# Mutating a minibinder against a Peptidase A2 domain-containing protein

The target is a Peptidase A2 domain-containing protein from unclassified Candidatus Micrarchaeota.

Target sequence: MQYTPYLDNETRKRVTRPVIEVVIEHLGKPIPPTLGLVDSGSECTVFNAEFGDAIGIPVERGTKKSISGVKGAIDCYPHEVTIKFLSGKHAKEIKTKIMFSRDYKHPFVLLGRDIIFKLYEITFNDNEKKFVFKKFAP

Starting binder: MFFLFEEFIKYINRKGKRKFYKIYKKQYNLVKKYSEDSDDDDDDDELFKRLQKYQAEMLKLLKKAKNQ

A model of the two together, with the target as the first chain:
């Protein structure tokens, strides 16, 4: 089964980025759904710290960690959240730590190899501007 | 894409729902329009600034709903 949850492949000819909707919750308080970039080049899942502020996370009370990225190192703070991907029968929900950063201002949150790549087999076809998520066997 | 938003919107009281729907639709239409209208130019900076603005508006609205 193929799933293209946010932008169908026909409308993204000029934008080749694998972007999906994602939600985090803290103590039952969700953010509005936001867009996440599926990035196999990132070891970590990183959210703009303003998302943490909005759901009551004391971001800077976490242990500061410096994480190297494409555009240099950024300061991050790990916090436990419930993170939700996709919808319907392909939806996954997991309670785990993610990184919040005051330095990360990109409108797409970063979905790295630490979470989403461990939950799904992800196939990219740049020729067709298309990507598909498959659950690992139940 | 509306499934995650429909789950979120259940958290919001009745008057707040309309404001969130409005902003969410603008964000969706912006990404869709950019994908359709950008033939030979690939200027992501303007798209990102507008997306950041809609994200900030939604987060502000969330904070106001909790403080009222």
């Amino acid at each position: 089964m193929q799933y293209t949850p946010y932008l169908d492949n026909e409308t993204r000819k000029r934008v080749t980025r694998p972007v999906i909707e994602v939600v985090i919750e803290h103590l039952g308080k969700p953010i509005p759904p936001t867009l996440g970039l599926v990035d196999s080049g990132s070891e970590c899942t990183v959210f703009n710290a303003e998302f943490g502020d909005a759901i009551g996370i004391p971001v800077e009370r976490g242990t500061k960690k410096s994480i190297s990225g494409v555009k240099g190192a950024i300061d991050c703070y790990p916090h436990e959240v419930t993170i939700k991907f996709l919808s319907g029968k392909h939806a996954k929900e997991i309670k785990t730590k993610i990184m919040f950063s005051r330095d990360y201002k990109h409108p797409f949150v970063l979905l790295g190899r630490d979470i989403i790549f461990k939950l799904y087999e992800i196939t990219f076809n740049d020729n067709e501007k298309k990507f598909v998520f498959k659950k690992f066997a139940p | 894409m509306f499934f995650l938003f429909e789950e979120f919107i259940k958290y919001i009281n009745r008057k707040g729902k309309r404001k969130f729907y409005k902003i969410y639709k603008k964000q969706y239409n912006l990404v869709k329009k950019y994908s359709e209208d950008s033939d030979d130019d690939d200027d992501d900076d303007e798209l990102f600034k507008r997306l950041q603005k809609y994200q900030a508006e939604m987060l502000k609205l969330l904070k106001k709903a909790k403080n009222q």

Nothing here was measured: every structure and every effect on binding is a model's prediction.

## p.Asp37Val

The binder's loop residue Asp37 grazes the target's Arg14. Is p.Asp37Val worth making?

Not for binding; no change is expected. Valine finds no lasting contact, which suggests the aspartate contributes little. The starting design stays.

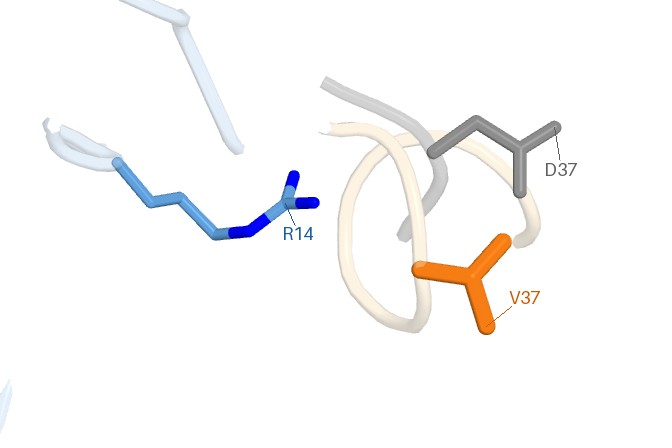
p.Asp37Val near target Arg14, with the old side chain gray, the new one orange and target residues blue. These views use one predicted model apiece and draw its polar contacts as dashes; only those that persist from model to model count as bonds in the text.

## p.Gln55Arg and p.Leu59Gln

In the binder's third helix, Gln55 hydrogen-bonds to target Thr34 and the backbone of Pro107, and rests against Phe51. Binder Leu59 packs against target Glu50 and Phe51. Would p.Gln55Arg with p.Leu59Gln make a poorer binder?

Yes, a far poorer one, by prediction, and the model cannot place it reliably. Arginine may not fit the hydrogen-bonding site, and glutamine may be too polar beside the target's Phe51, but the effects cannot be separated.

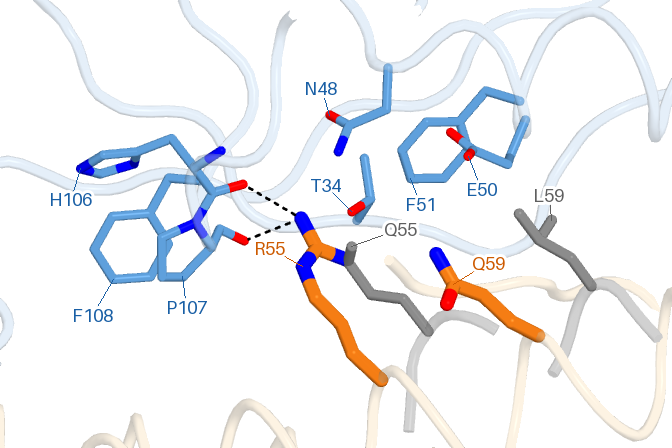
p.Gln55Arg and p.Leu59Gln, with target Thr34, Glu50, Phe51 and Pro107 among the residues drawn.

## p.Asp39Glu

The binder's loop residue Asp39 has a backbone hydrogen bond with target Arg14. Is the p.Asp39Glu mutant a stronger binder?

No, it is predicted to be equivalent, and is not kept. Glutamate only brushes that arginine, while binder Ser35 picks up target Pro5. The hydrogen bond seems dispensable.

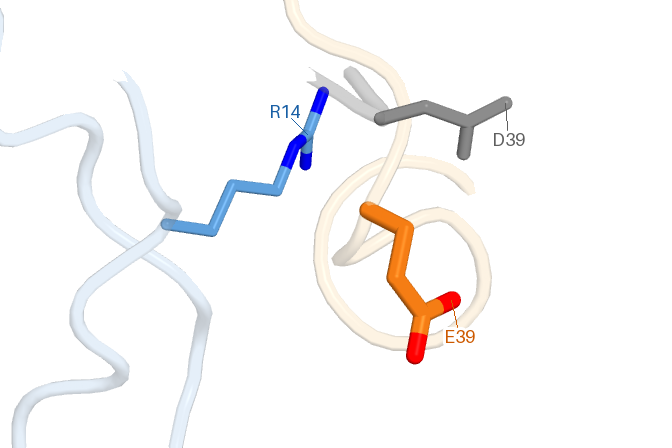
p.Asp39Glu beside target Arg14.

## p.Tyr24Leu and p.Phe48Leu

Binder Tyr24, in the second helix, packs against and hydrogen-bonds to target Glu21. Binder Phe48, in the third, lies against target His106 and Pro107. Are p.Tyr24Leu and p.Phe48Leu worthwhile?

Probably not; binding is predicted to fall, and the pose becomes uncertain. Leucine cannot replace tyrosine's hydrogen bond, and at 48 it gives up the ring without adding a polar interaction. Either could matter.

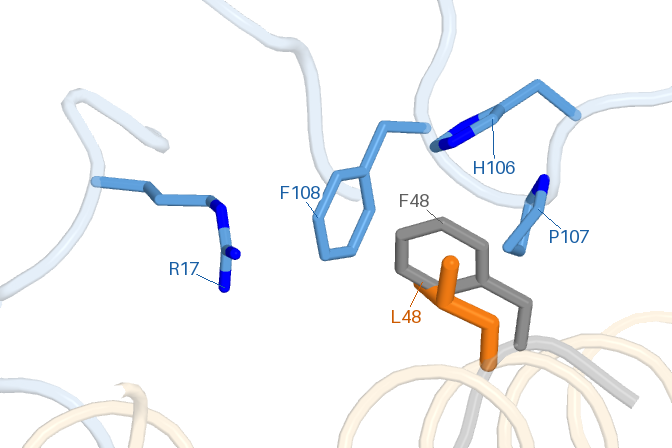
p.Phe48Leu with target Arg17, His106, Pro107 and Phe108.

## p.Met1Tyr and p.Lys32Glu

The binder's Met1 just reaches target Glu21, and its Lys32, in the second helix, has no lasting target contact. Suppose p.Met1Tyr and p.Lys32Glu were present. Would binding suffer?

Yes, a large loss is predicted, with no dependable pose. The old contacts do not explain it.

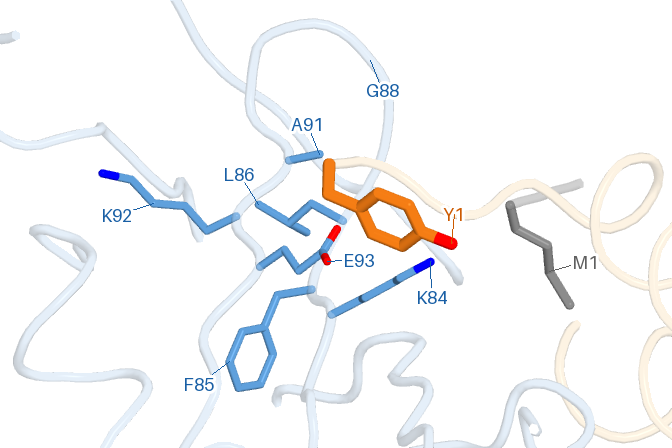
p.Met1Tyr laid onto the earlier design's pose, near target residues including Lys84, Phe85 and Leu86.

## p.Phe8Gln

Phe8, in the binder's first helix, covers the target's hydrophobic run of Pro30, Ile31, Pro32 and Pro33. Does p.Phe8Gln bind more strongly?

No, the model rates it about equal, and it is set aside. Glutamine still packs against target Pro33 and hydrogen-bonds to the backbone of Ile31. The pose shifts: binder Gln27 bonds to the backbone of target Pro33, while binder Glu7 loses its salt bridge to target Lys84. Gains and losses may cancel.

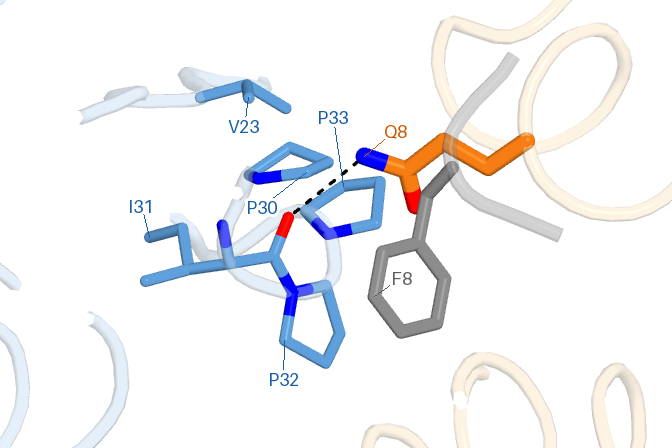
p.Phe8Gln with target Val23 and the stretch from Pro30 to Pro33.

## p.Tyr28Gln

Tyr28, in the binder's second helix, has no persistent contact with the target. Is p.Tyr28Gln worth trying?

Probably, yes. A gain in binding is predicted, and this becomes the best design so far. Glutamine lightly touches target Glu21 and the pose shifts. So faint a contact explains little; perhaps removing the bulky ring lets the binder settle better.

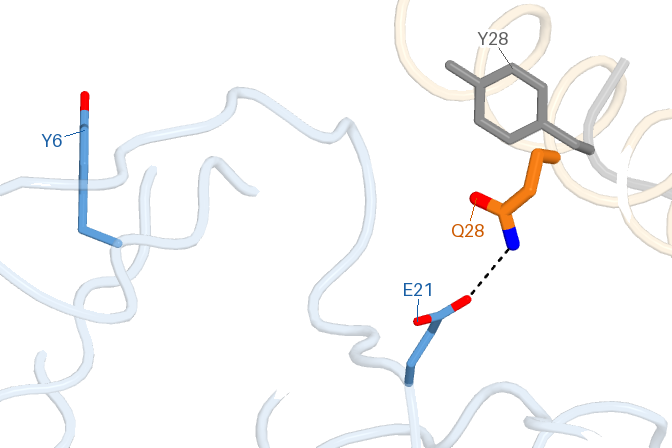
p.Tyr28Gln near target Tyr6 and Glu21.

## p.Asp39Glu with Gln28 in place

In the new pose, the binder's Asp39 no longer holds on to the target. Would p.Asp39Glu now weaken the binder?

No, predicted binding is about as good as before. The pose moves, but glutamate finds no partner either, so aspartate stays.

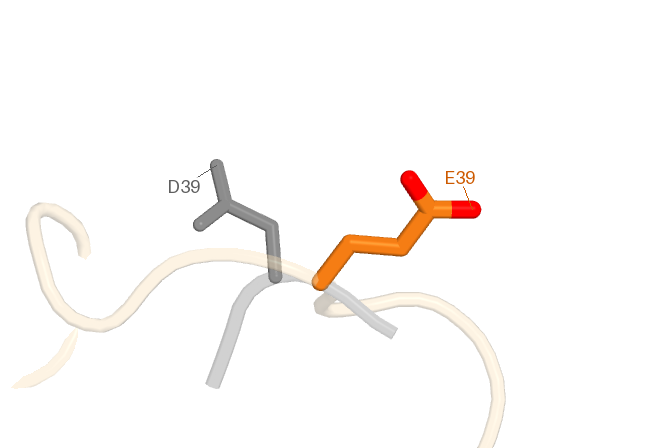
p.Asp39Glu, with no target residue close enough to draw.

## p.Tyr11Glu

Tyr11, in the binder's first helix, leans on target Pro30. Is the p.Tyr11Glu mutant stronger than the best design so far?

No, it is predicted to be weaker. Glutamate loses the contact. Aromatic rings pack well against proline, and a charged side chain is probably a poor substitute.

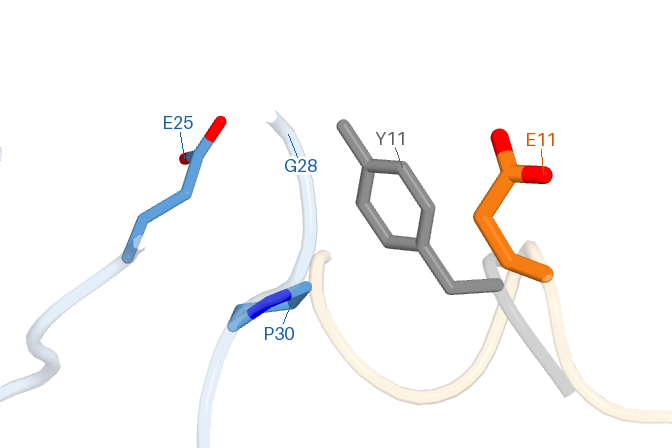
p.Tyr11Glu near target Glu25, Gly28 and Pro30.

## p.Met1Glu

The binder's Met1 now has no regular target contact. Is there anything to gain from p.Met1Glu?

Not in binding, which is expected to stay level. Glutamate also stays free of the target, and the mutation is not kept.

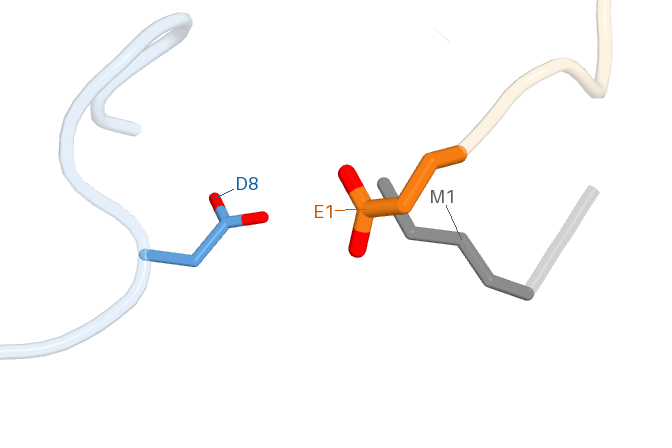
p.Met1Glu near target Asp8, with the old binder laid onto the new pose.

## p.Val31Phe and p.Ser35Gln

In the binder's second helix, Val31 touches target Leu35, and Ser35 touches target Val15. Would p.Val31Phe with p.Ser35Gln give a poorer binder?

No, a better one is predicted, and both mutations are carried forward. Phenylalanine spans the target's Val19, Leu35 and Phe108, while glutamine only skims its Arg14. Fuller coverage of that hydrophobic patch is the likely reason, though neither mutation is tested alone.

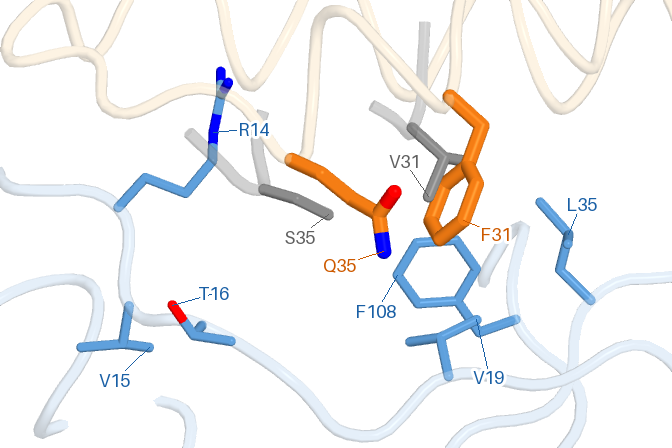
p.Val31Phe and p.Ser35Gln, with target residues including Arg14, Val19, Leu35 and Phe108.

## p.Asp41Tyr and p.Gln52Phe

In the binder's third helix, Asp41 forms a salt bridge with target Arg12, and Gln52 packs against target His106 and Pro107. Do p.Asp41Tyr and p.Gln52Phe strengthen binding?

No, the model expects it to weaken. Tyrosine has no steady partner, and phenylalanine sits against target Glu50 and Phe51 instead. As the pose shifts, some contacts form, but binder Phe8, Tyr11 and Phe20 lose target Ile31, Pro30 and Pro32, respectively. The new packing apparently does not repay these losses and the broken salt bridge.

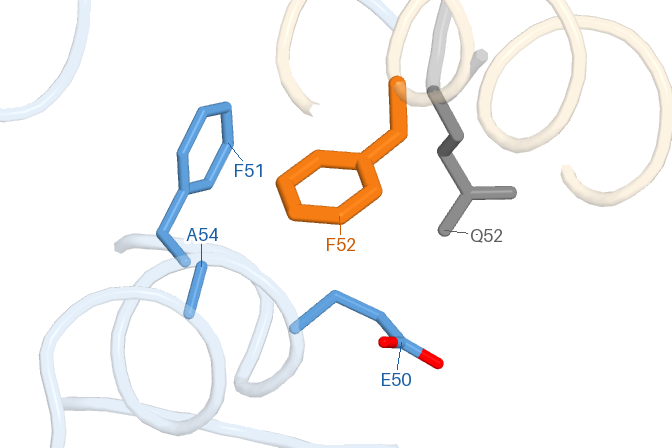
p.Gln52Phe with target Glu50, Phe51 and Ala54, the old binder laid onto the new pose.

## p.Phe3Leu and p.Leu59Thr

Binder Phe3, in the first helix, grazes target Leu86, while binder Leu59 packs against target Glu50, Phe51 and Ala54. Would p.Phe3Leu and p.Leu59Thr pay off?

Probably not; predicted binding drops. The new leucine merely brushes target Lys89, and the threonine target Pro32. The pose shifts, and binder Leu4 leaves target Glu21, Val23 and Pro33. Threonine may be too small and polar for the target's helix, but either mutation could be responsible.

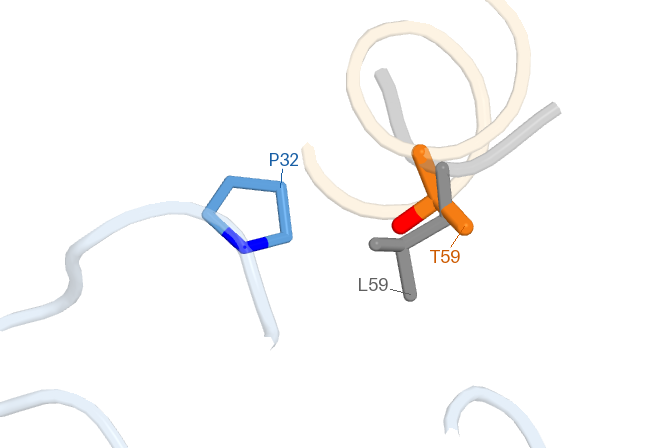
p.Leu59Thr near target Pro32, with the old binder laid onto the new pose.

## p.Phe2Ser and p.Phe48Glu

Phe2, at the binder's tip, has no lasting target contact, while its Phe48 packs against target His106, Pro107 and Phe108. Suppose p.Phe2Ser and p.Phe48Glu were present. Would the binder be worse?

No, it is predicted to bind better, and becomes the best design so far. Serine hydrogen-bonds to target Glu21. Glutamate forms a salt bridge with target Arg17 and still packs against Pro107 and Phe108, an ionic pairing the earlier leucine could not offer. Some packing is lost, including binder Phe31 against target Phe108. The new polar contacts plausibly outweigh that, though their shares are unknown.

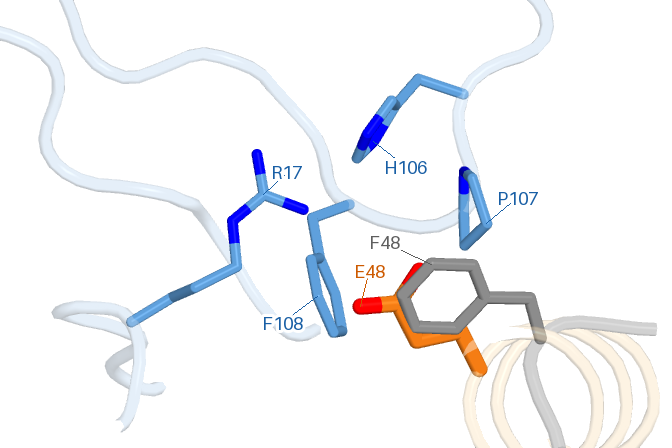
p.Phe48Glu with target Arg17, His106, Pro107 and Phe108.

## p.Phe8Asn and p.Asp40Gly

Binder Phe8 still covers target Pro30 through Pro33, and the binder's loop residue Asp40 has no steady partner. Is a mutant with p.Phe8Asn and p.Asp40Gly stronger?

No, it is predicted to be much weaker, and its pose is unreliable. Glutamine was tolerated at 8, so losing the ring may not be the whole story. Asparagine may be too short and is less favorable in a helix, or glycine may loosen the loop.

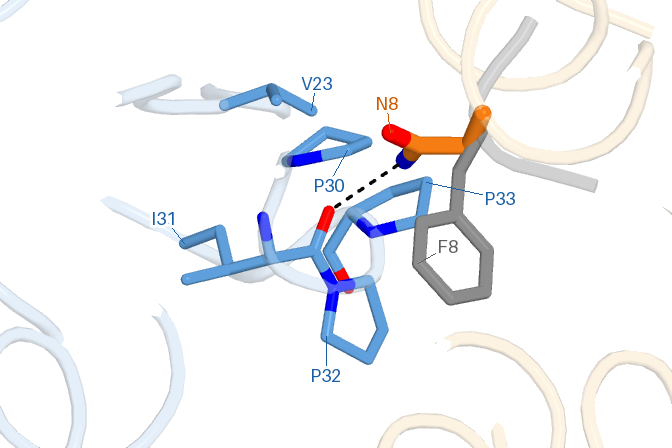
p.Phe8Asn with target Val23 and the stretch from Pro30 to Pro33.

## p.Asp44Tyr and p.Leu59Ile

In the binder's third helix, Asp44 forms a salt bridge with target Arg14, and Leu59 packs against target Phe51. Are p.Asp44Tyr and p.Leu59Ile worth adding?

Not for binding; little change is expected, and neither is kept. Tyrosine only grazes target Arg14 and Thr16, while isoleucine reaches target Ile31, Phe51 and Ala54. Binder Lys63 gains a salt bridge to target Glu50, but binder Tyr24 and Gln28 lose contacts with target Glu21. These trades may balance.

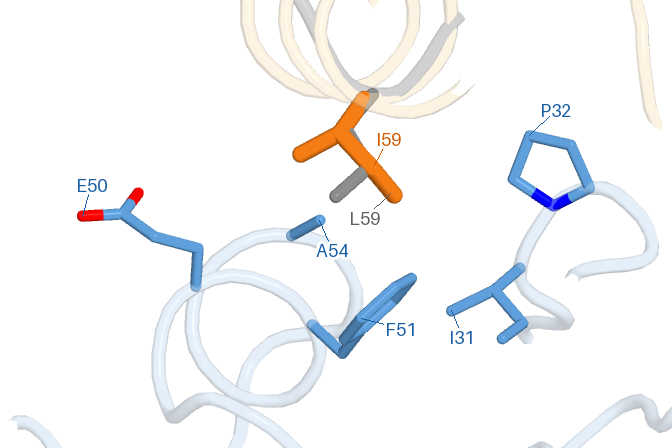
p.Leu59Ile with target Ile31, Pro32, Glu50, Phe51 and Ala54.

## p.Lys64Glu

Lys64, late in the binder's third helix, makes no steady contact with the target. Would p.Lys64Glu harm binding?

No, the prediction is about the same, and lysine stays. Glutamate is also unpaired, which probably explains the tolerance, although the contacts of binder Tyr24 and Gln28 with target Glu21 loosen again.

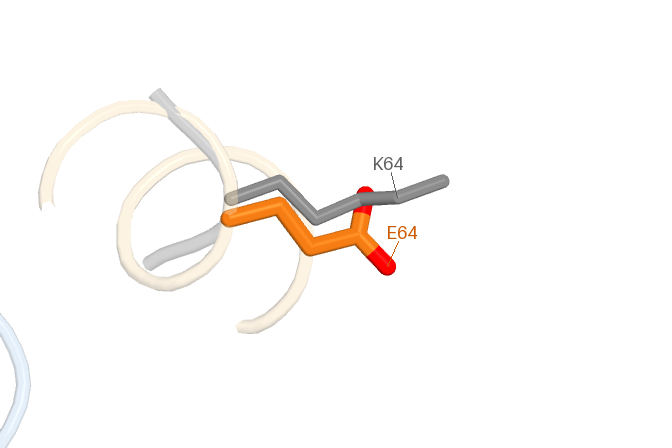
p.Lys64Glu, with no target residue near enough to draw.

## The overall best design

The best design carries p.Phe2Ser, p.Tyr28Gln, p.Val31Phe, p.Ser35Gln and p.Phe48Glu. It is predicted to bind far better than the starting design, with a confidently modelled interface.

Final binder: MSFLFEEFIKYINRKGKRKFYKIYKKQQNLFKKYQEDSDDDDDDDELEKRLQKYQAEMLKLLKKAKNQ

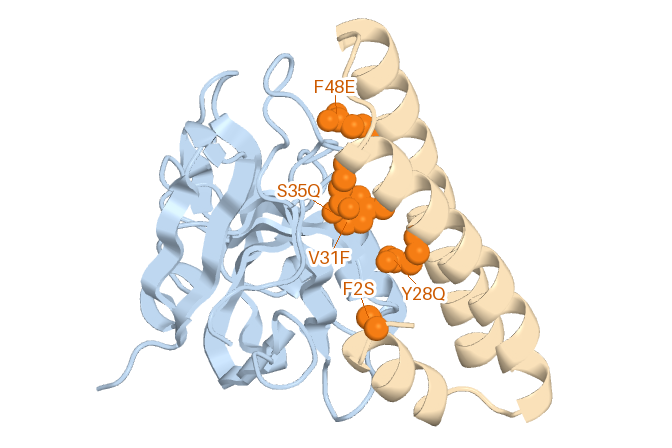
The whole final complex, with the target pale blue, the binder pale orange and side chains that differ from the start as orange spheres.

## What this target wants

The predictions favor hydrophobic cover in three places. Binder Leu4, Phe5, Phe8, Tyr11 and Met58 cover the target's Pro30 to Pro33 stretch, although glutamine can stand in at 8. Binder Phe31, Tyr34 and Leu51 cover target Val19, Leu35 and Phe108. Binder position 59 meets target Phe51 and appears to suit leucine or isoleucine.

Around these patches, the modelled interface favors matched polar partners. Binder Ser2, Tyr24 and Gln28 hydrogen-bond to target Glu21, binder Gln52 to the backbone of target Lys105, and binder Gln55 to target Thr34. Acidic binder residues meet basic target ones: Glu7 with Lys84, Asp41 and Asp44 with Arg14, and Glu48 with Arg17.

The predictions argue against glutamate at binder position 11. From paired mutations, they also caution against polar residues at 59, arginine at 55, asparagine at 8, leucines at 24 and 48, aromatics at 41 and 52, and Tyr1 with Glu32. The swaps tried at 37, 39 and 64, which contact the target little or not at all, offer no predicted gain.